The target was the divalent-cation tolerance protein CutA from Roseobacteraceae: MTQPPPMGAVGAAKTRGVSARHNLPVDLNTGVTDHPVMHIIDIWVNCPSIDTADAITDALLDQQLIACANRYAPIQSAYVWDGGIQREQEHPLLLKTRADLAQQVEDAVRALHPYDVPPIIRIEATANADYLAWVHAVTRSM

The starting binder was a nanobody (VHH): DVQLQESGGGLVQAGGSLRLSCAASGSISSLDVIGWWRQAPGKEREFVARITKSGSILLADSVKGRFTISIDSAENTLALQMNRLKPEDTAVYYCFAKLSGLYWGQGTQVTVSS

The site comprised a largely nonpolar helical surface of the target, including Ala55, Ala59, Ala111 and Leu112, and an adjoining loop carrying Pro114 and Asp116. The binder's CDR3 and framework covered the helices, CDR1 and CDR2 met the loop, and framework Glu44 formed a salt bridge with target Arg140. Numbering runs sequentially along each chain rather than following an antibody scheme.

All structures and binding outcomes here were computed, and none was checked by experiment. Each round was compared with the baseline, the best design up to that point.

## Round 1: position 50

The CDR2 mutation p.Arg50Lys gave a poorer predicted binder. Arginine had hydrogen-bonded to the backbone of target Arg110 and rested against Ala111, whereas the lysine variant could not be placed reliably. Lysine kept the charge, so arginine's reach and broad hydrogen-bonding group probably mattered.

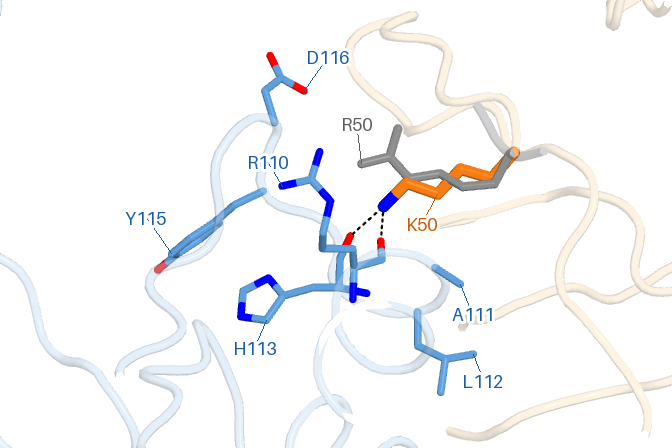
The p.Arg50Lys site, with the old side chain in gray, the new one in orange and target residues, including Arg110 and Ala111, in blue. Only one of the repeated predictions is pictured each time, with dashes for its possible hydrogen bonds; the discussion ignores those that don't recur across predictions.

## Round 2: position 98

In CDR3, p.Lys98Asn was disfavored by the calculation. Lysine had hydrogen-bonded to target Thr52 and lain against both that residue and Ala55. The variant's pose was uncertain, but a short, polar asparagine plausibly could not replace the nonpolar stretch of the lysine chain.

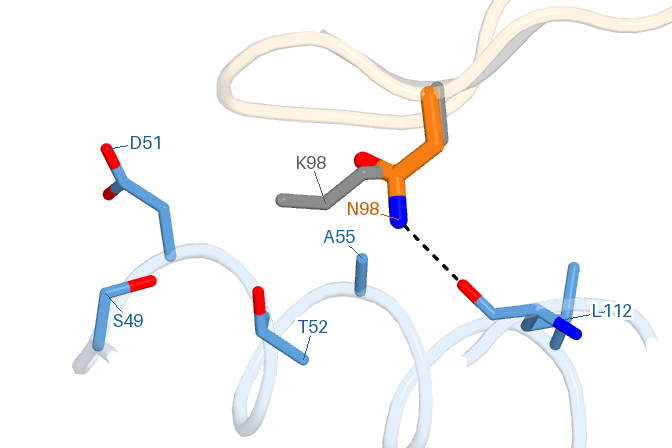
The p.Lys98Asn mutation beside target Thr52 and Ala55.

## Round 3: position 52

The predicted effect of p.Thr52Lys, in the binder's CDR2, was negative. Threonine had sat against target Pro114, and no trustworthy pose emerged with lysine. A long side chain may have been hard to fit so close to the target loop.

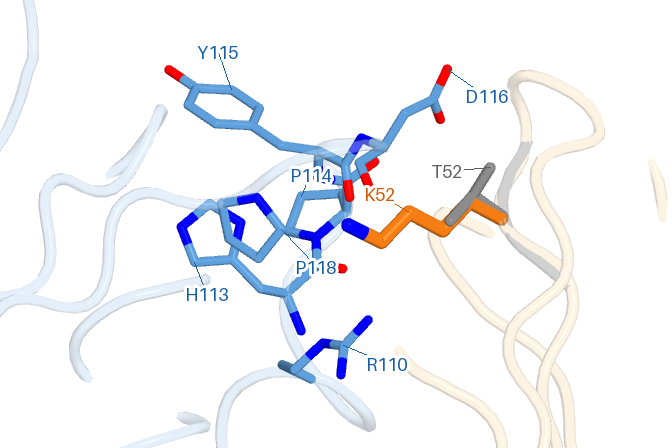
The p.Thr52Lys variant laid onto the earlier pose, near target Pro114 and Asp116.

## Round 4: positions 100 and 102

Together, the CDR3 mutations p.Ser100Tyr and p.Leu102Gln were predicted to destabilize the complex. Ser100 had only grazed target Asp51, while Leu102 had covered Ala55, Ala59 and Leu112. A polar glutamine seemed ill-suited to that hydrophobic patch, but the pose was unreliable and neither mutation could be blamed individually.

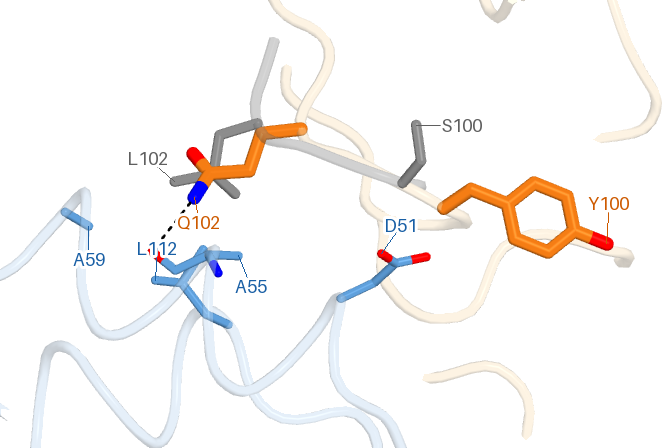
The p.Ser100Tyr and p.Leu102Gln mutations with target Asp51, Ala55, Ala59 and Leu112.

## Round 5: positions 50 and 54

Combining p.Arg50Gly and p.Ser54Asp in CDR2 was computed to be unfavorable, and left no dependable pose. Glycine removed the side chain that had reached target Arg110 and Ala111. Aspartate put a negative charge where serine had hydrogen-bonded to target Asp116, inviting repulsion. Either change could have been responsible.

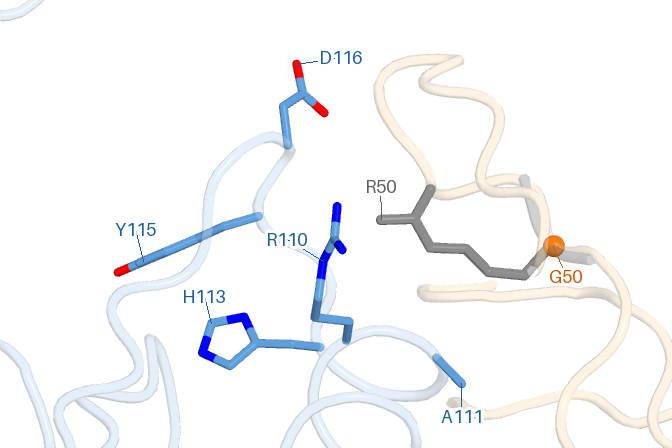
The p.Arg50Gly site laid onto the earlier pose, near target Arg110 and Ala111.

## Round 6: positions 52 and 100

Pairing p.Thr52Asn in CDR2 with p.Ser100Lys in CDR3 produced a better predicted binder, which became the baseline. Where threonine had simply touched target Pro114, asparagine hydrogen-bonded to its backbone and to Asp116. Lys100 settled against target Asp51, which serine had hardly reached, and brought a complementary charge.

Nearby, binder Asp32 replaced Val33 against Pro114, and binder Ser56 lost its hydrogen bond to Asp116. Both mutations made chemical sense, but their contributions could not be separated.

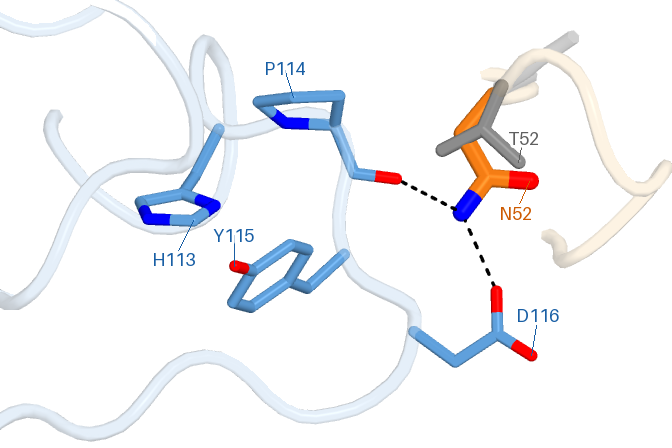
The p.Thr52Asn mutation beside target Pro114 and Asp116.

## Round 7: position 102

On its own, p.Leu102Phe in CDR3 was strongly disfavored by the calculation. Leucine had been touching target Ala55 and Leu112, and the phenylalanine variant had no credible pose. Hydrophobic character was preserved, so the larger ring may have been difficult to seat with the surrounding binder residues as they then stood.

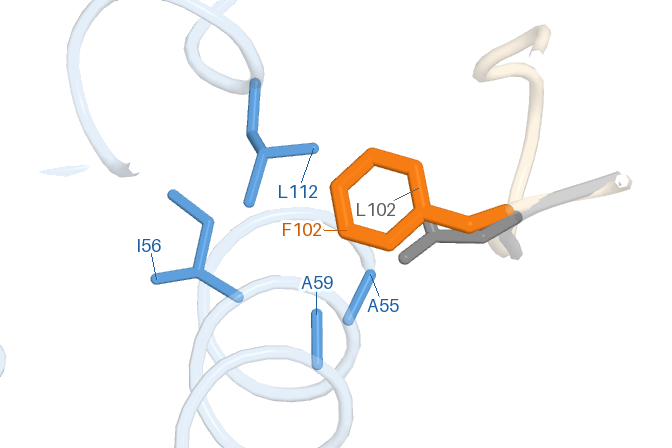
The p.Leu102Phe mutation with target Ala55, Ile56, Ala59 and Leu112.

## Round 8: positions 100 and 102

The CDR3 pair p.Lys100Tyr and p.Leu102Tyr had a large negative predicted effect. It removed the positive charge beside target Asp51 and replaced the leucine at Ala55 and Leu112 with a bulky, hydroxyl-bearing ring. With the binder's placement in doubt, the cost could not be assigned to either tyrosine.

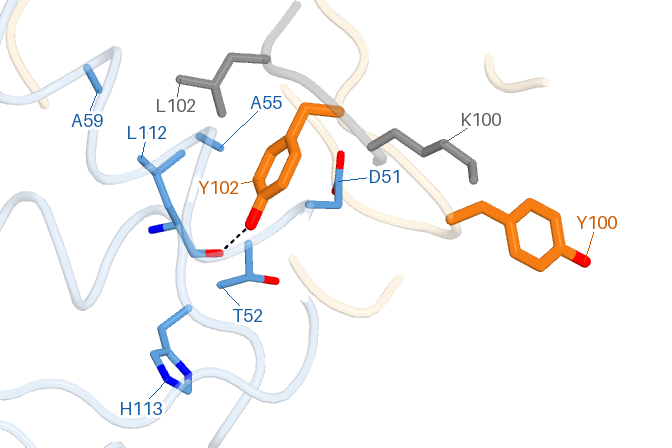
The p.Lys100Tyr and p.Leu102Tyr mutations near target Asp51, Ala55 and Leu112.

## Round 9: positions 54 and 102

A much poorer predicted binder resulted from p.Ser54Gly in CDR2 with p.Leu102Phe in CDR3, again without a reliable pose. Glycine lacked the hydroxyl that had bonded to target Asp116. However, exchanging the leucine at Ala55 and Leu112 for phenylalanine had already been very costly on this baseline, so little could be concluded about the glycine.

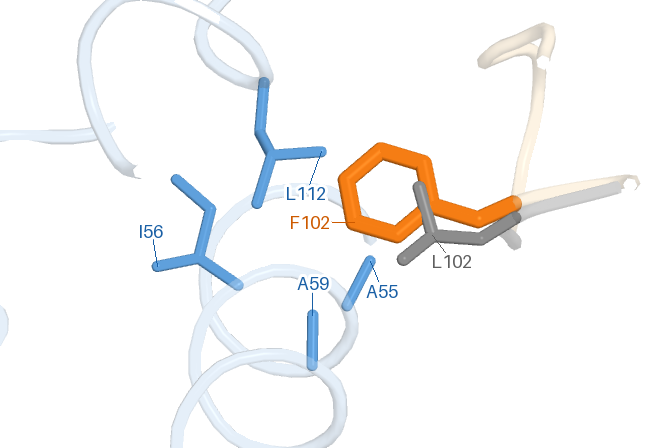
The p.Leu102Phe site in the double mutant, facing target Ala55 and Leu112.

## Round 10: position 32

The CDR1 mutation p.Asp32Glu was predicted to stabilize the complex and was carried forward. Aspartate had leaned on target Pro114, while glutamate only brushed Pro114 and target Thr52. Binder Val33 regained its contact with Pro114, Arg50 gained a hydrogen bond to the backbone of target Tyr115, and Lys98 lost contact with target Ala55. The benefit may therefore have been indirect, coming from neighbors settling differently.

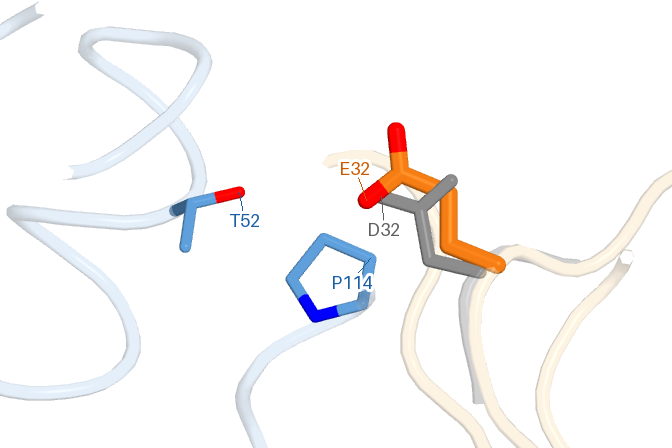
The p.Asp32Glu mutation near target Thr52 and Pro114.

## Round 11: position 54

In CDR2, p.Ser54Val was computed to be highly unfavorable. Serine's hydrogen bond to target Asp116 gave way to a marginal contact, and binder Val33 slipped off Pro114. Binder Ser56 recovered a hydrogen bond to Asp116, but this did not compensate. The result suggested that the carboxylate needed a polar partner at position 54 itself.

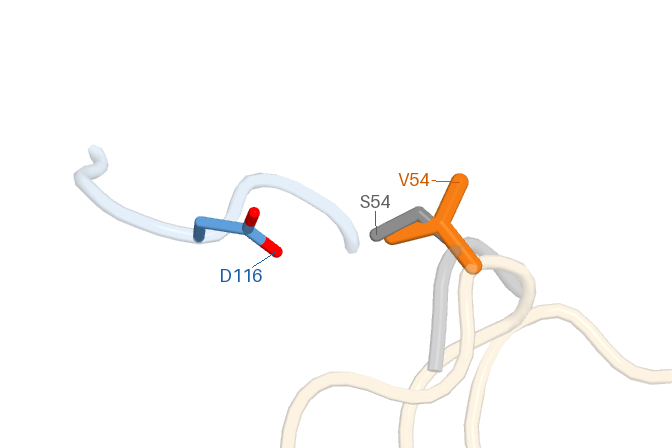
The p.Ser54Val mutation beside target Asp116.

## Round 12: position 102

The calculation disfavored p.Leu102Val in CDR3. Valine still met target Leu112 but gave up leucine's contact with Ala55. Being shorter, it probably covered too little of the hydrophobic patch between the helices.

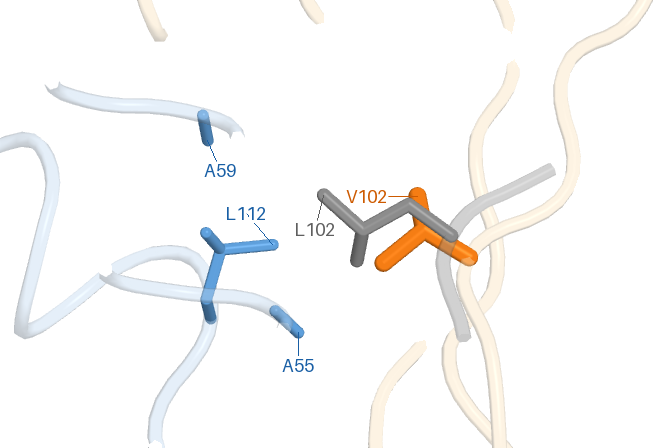
The p.Leu102Val mutation with target Ala55, Ala59 and Leu112.

## Round 13: position 98

The predicted effect of p.Lys98Leu in CDR3 was positive, and this variant became the baseline. Lysine's hydrogen bond and packing with target Thr52 disappeared, and leucine nestled against Pro114 instead. Taken with the asparagine result in round 2, this suggested that nonpolar bulk mattered more here than hydrogen bonding.

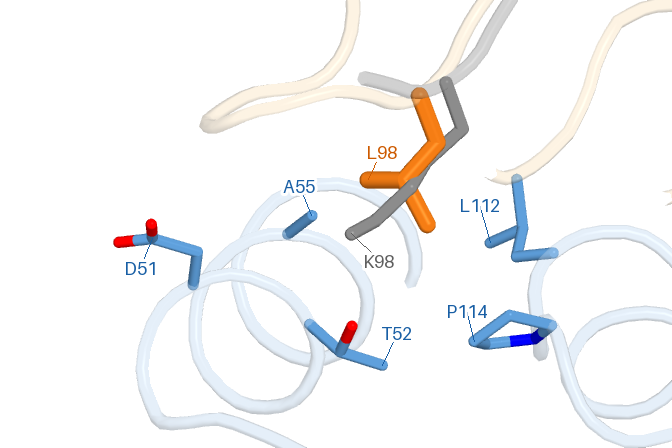
The p.Lys98Leu mutation near target Thr52 and Pro114.

## Round 14: positions 56 and 102

Introducing p.Ser56Gly in CDR2 with p.Leu102Phe in CDR3 gave a poorer predicted binder. Leu102 had by now been touching only target Leu112, and phenylalanine extended this to Ala55 and Ala59. Glycine, however, kept little of serine's contact with target Asp116. That loss, or added CDR2 flexibility, may have outweighed the wider coverage, though neither mutation was tested alone on this baseline.

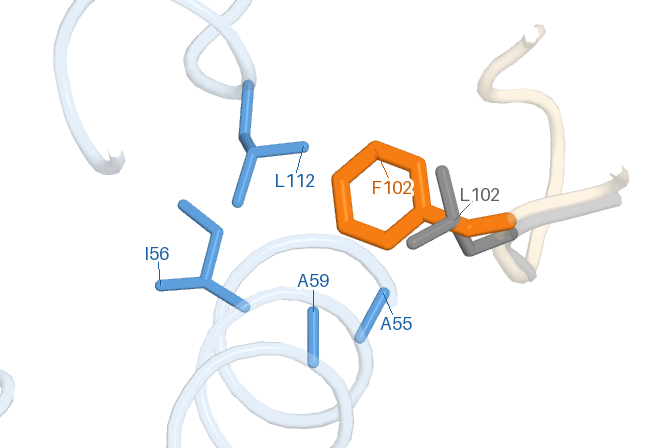
The p.Leu102Phe site, in the variant also carrying p.Ser56Gly, with target Ala55, Ala59 and Leu112.

## Round 15: positions 101 and 102

The adjacent CDR3 mutations p.Gly101Arg and p.Leu102Phe were favored by the calculation, and both were kept. Phenylalanine spread from leucine's contact with target Leu112 across Ala55, Ile56 and Ala59. Arg101 only skimmed Ala55, where glycine had made no lasting contact.

The ring that had fared so badly in round 7 now lay across the hydrophobic patch. Replacing glycine may have steadied the loop, and the intervening mutations at positions 32 and 98 may also have helped. The gain could be credited only to the pair in this setting.

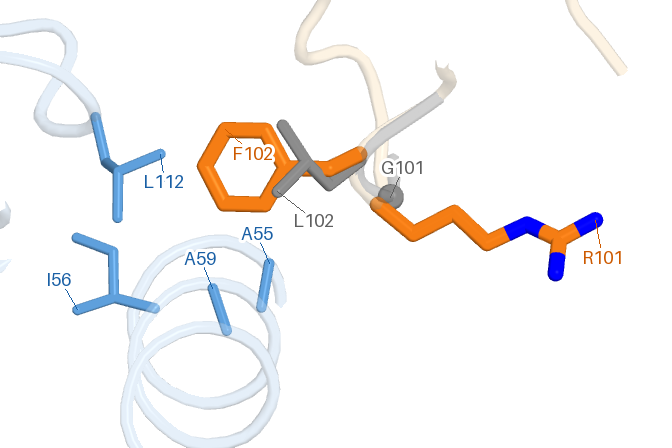
The p.Gly101Arg and p.Leu102Phe mutations, with the old binder laid onto the new pose, near target Ala55, Ile56, Ala59 and Leu112.

## Round 16: position 32

With p.Glu32Met in CDR1, predicted binding was essentially unchanged, so glutamate stayed. Methionine lay against target Pro114, which glutamate had scarcely touched. The added contact brought no clear benefit, consistent with an indirect role for this position.

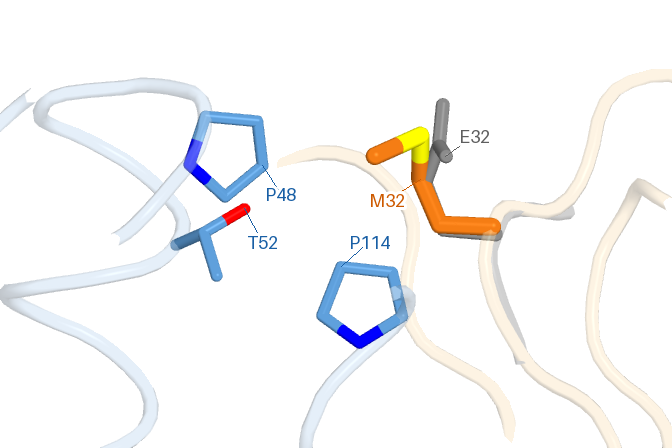
The p.Glu32Met mutation near target Thr52 and Pro114.

## Round 17: positions 52 and 102

Making p.Asn52Tyr in CDR2 together with p.Phe102Leu in CDR3 was predicted to destabilize the complex severely. The pair removed the amide that had bonded to target Pro114 and Asp116, and shrank the side chain spanning Ala55, Ile56, Ala59 and Leu112. No convincing pose remained, and this round alone could not apportion the loss.

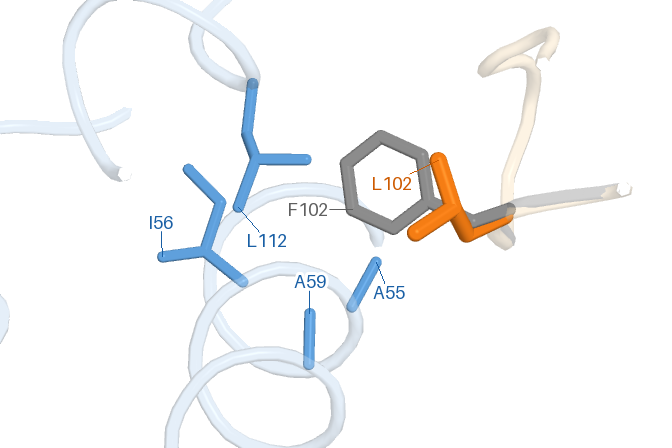
The p.Phe102Leu site laid onto the earlier pose, with target Ala55, Ile56, Ala59 and Leu112.

## Round 18: position 52

By itself, p.Asn52Tyr in CDR2 gave a far poorer predicted binder, so it would have sufficed to explain the previous round. The pose was again uncertain. Tyrosine probably could not reproduce asparagine's hydrogen bonds to the target's Pro114 backbone and Asp116 and, like lysine in round 3, may have been too large.

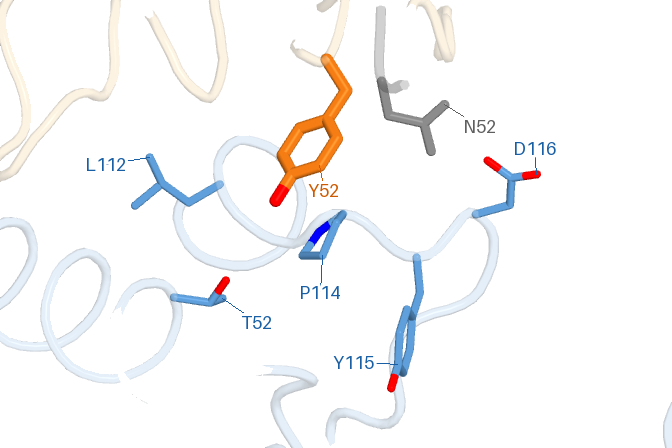
The p.Asn52Tyr mutation beside target Pro114, Tyr115 and Asp116.

## The final design

The best design was that of round 15, carrying p.Asp32Glu, p.Thr52Asn, p.Lys98Leu, p.Ser100Lys, p.Gly101Arg and p.Leu102Phe. It was a far better predicted binder than the starting nanobody, with a confidently modelled interface.

Its sequence was: DVQLQESGGGLVQAGGSLRLSCAASGSISSLEVIGWWRQAPGKEREFVARINKSGSILLADSVKGRFTISIDSAENTLALQMNRLKPEDTAVYYCFALLKRFYWGQGTQVTVSS

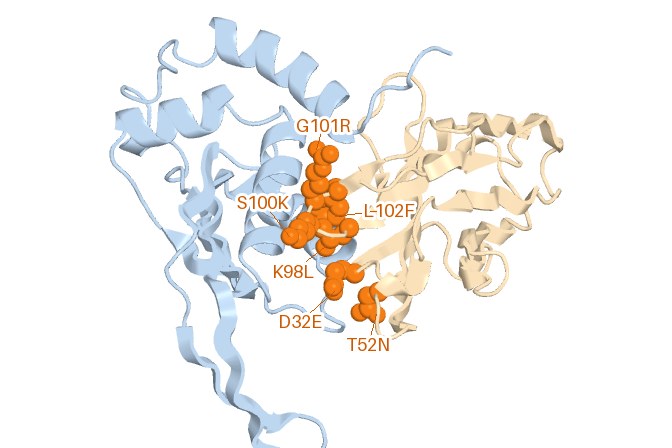
The final complex, with the target in pale blue, the binder in pale orange and the side chains that differ from the start as orange spheres.

## What the target wanted

At the target's Pro114 to Asp116 loop, the predictions favored compact hydrogen-bonding side chains, namely binder Asn52 and Ser54, with Ser56 alongside. Binder Arg50 reached the Tyr115 backbone and Ala111, while nonpolar Leu98 and Val33 lay against Pro114. At position 32, glutamate was preferred to aspartate, and methionine did about as well.

On the helices, the predictions favored hydrophobic coverage of target Ala55, Ile56, Ala59 and Leu112. Binder Phe102 supplied it, but was advantageous only in the design that also carried Arg101. Lys100, likewise adopted as part of a pair, offered a positive charge beside target Asp51. Binder Trp37, Phe47 and Leu58 against the helix bearing Ala111, and the Glu44 salt bridge to target Arg140, were present at both start and finish but were never varied.

The calculations argued against lysine at binder position 50, long or bulky residues at 52, valine in place of the hydroxyl-bearing serine at 54, a short polar residue at 98 and a smaller side chain at 102. They also cautioned against judging a mutation apart from its neighbors, since the same phenylalanine appeared in both strongly disfavored and favored designs.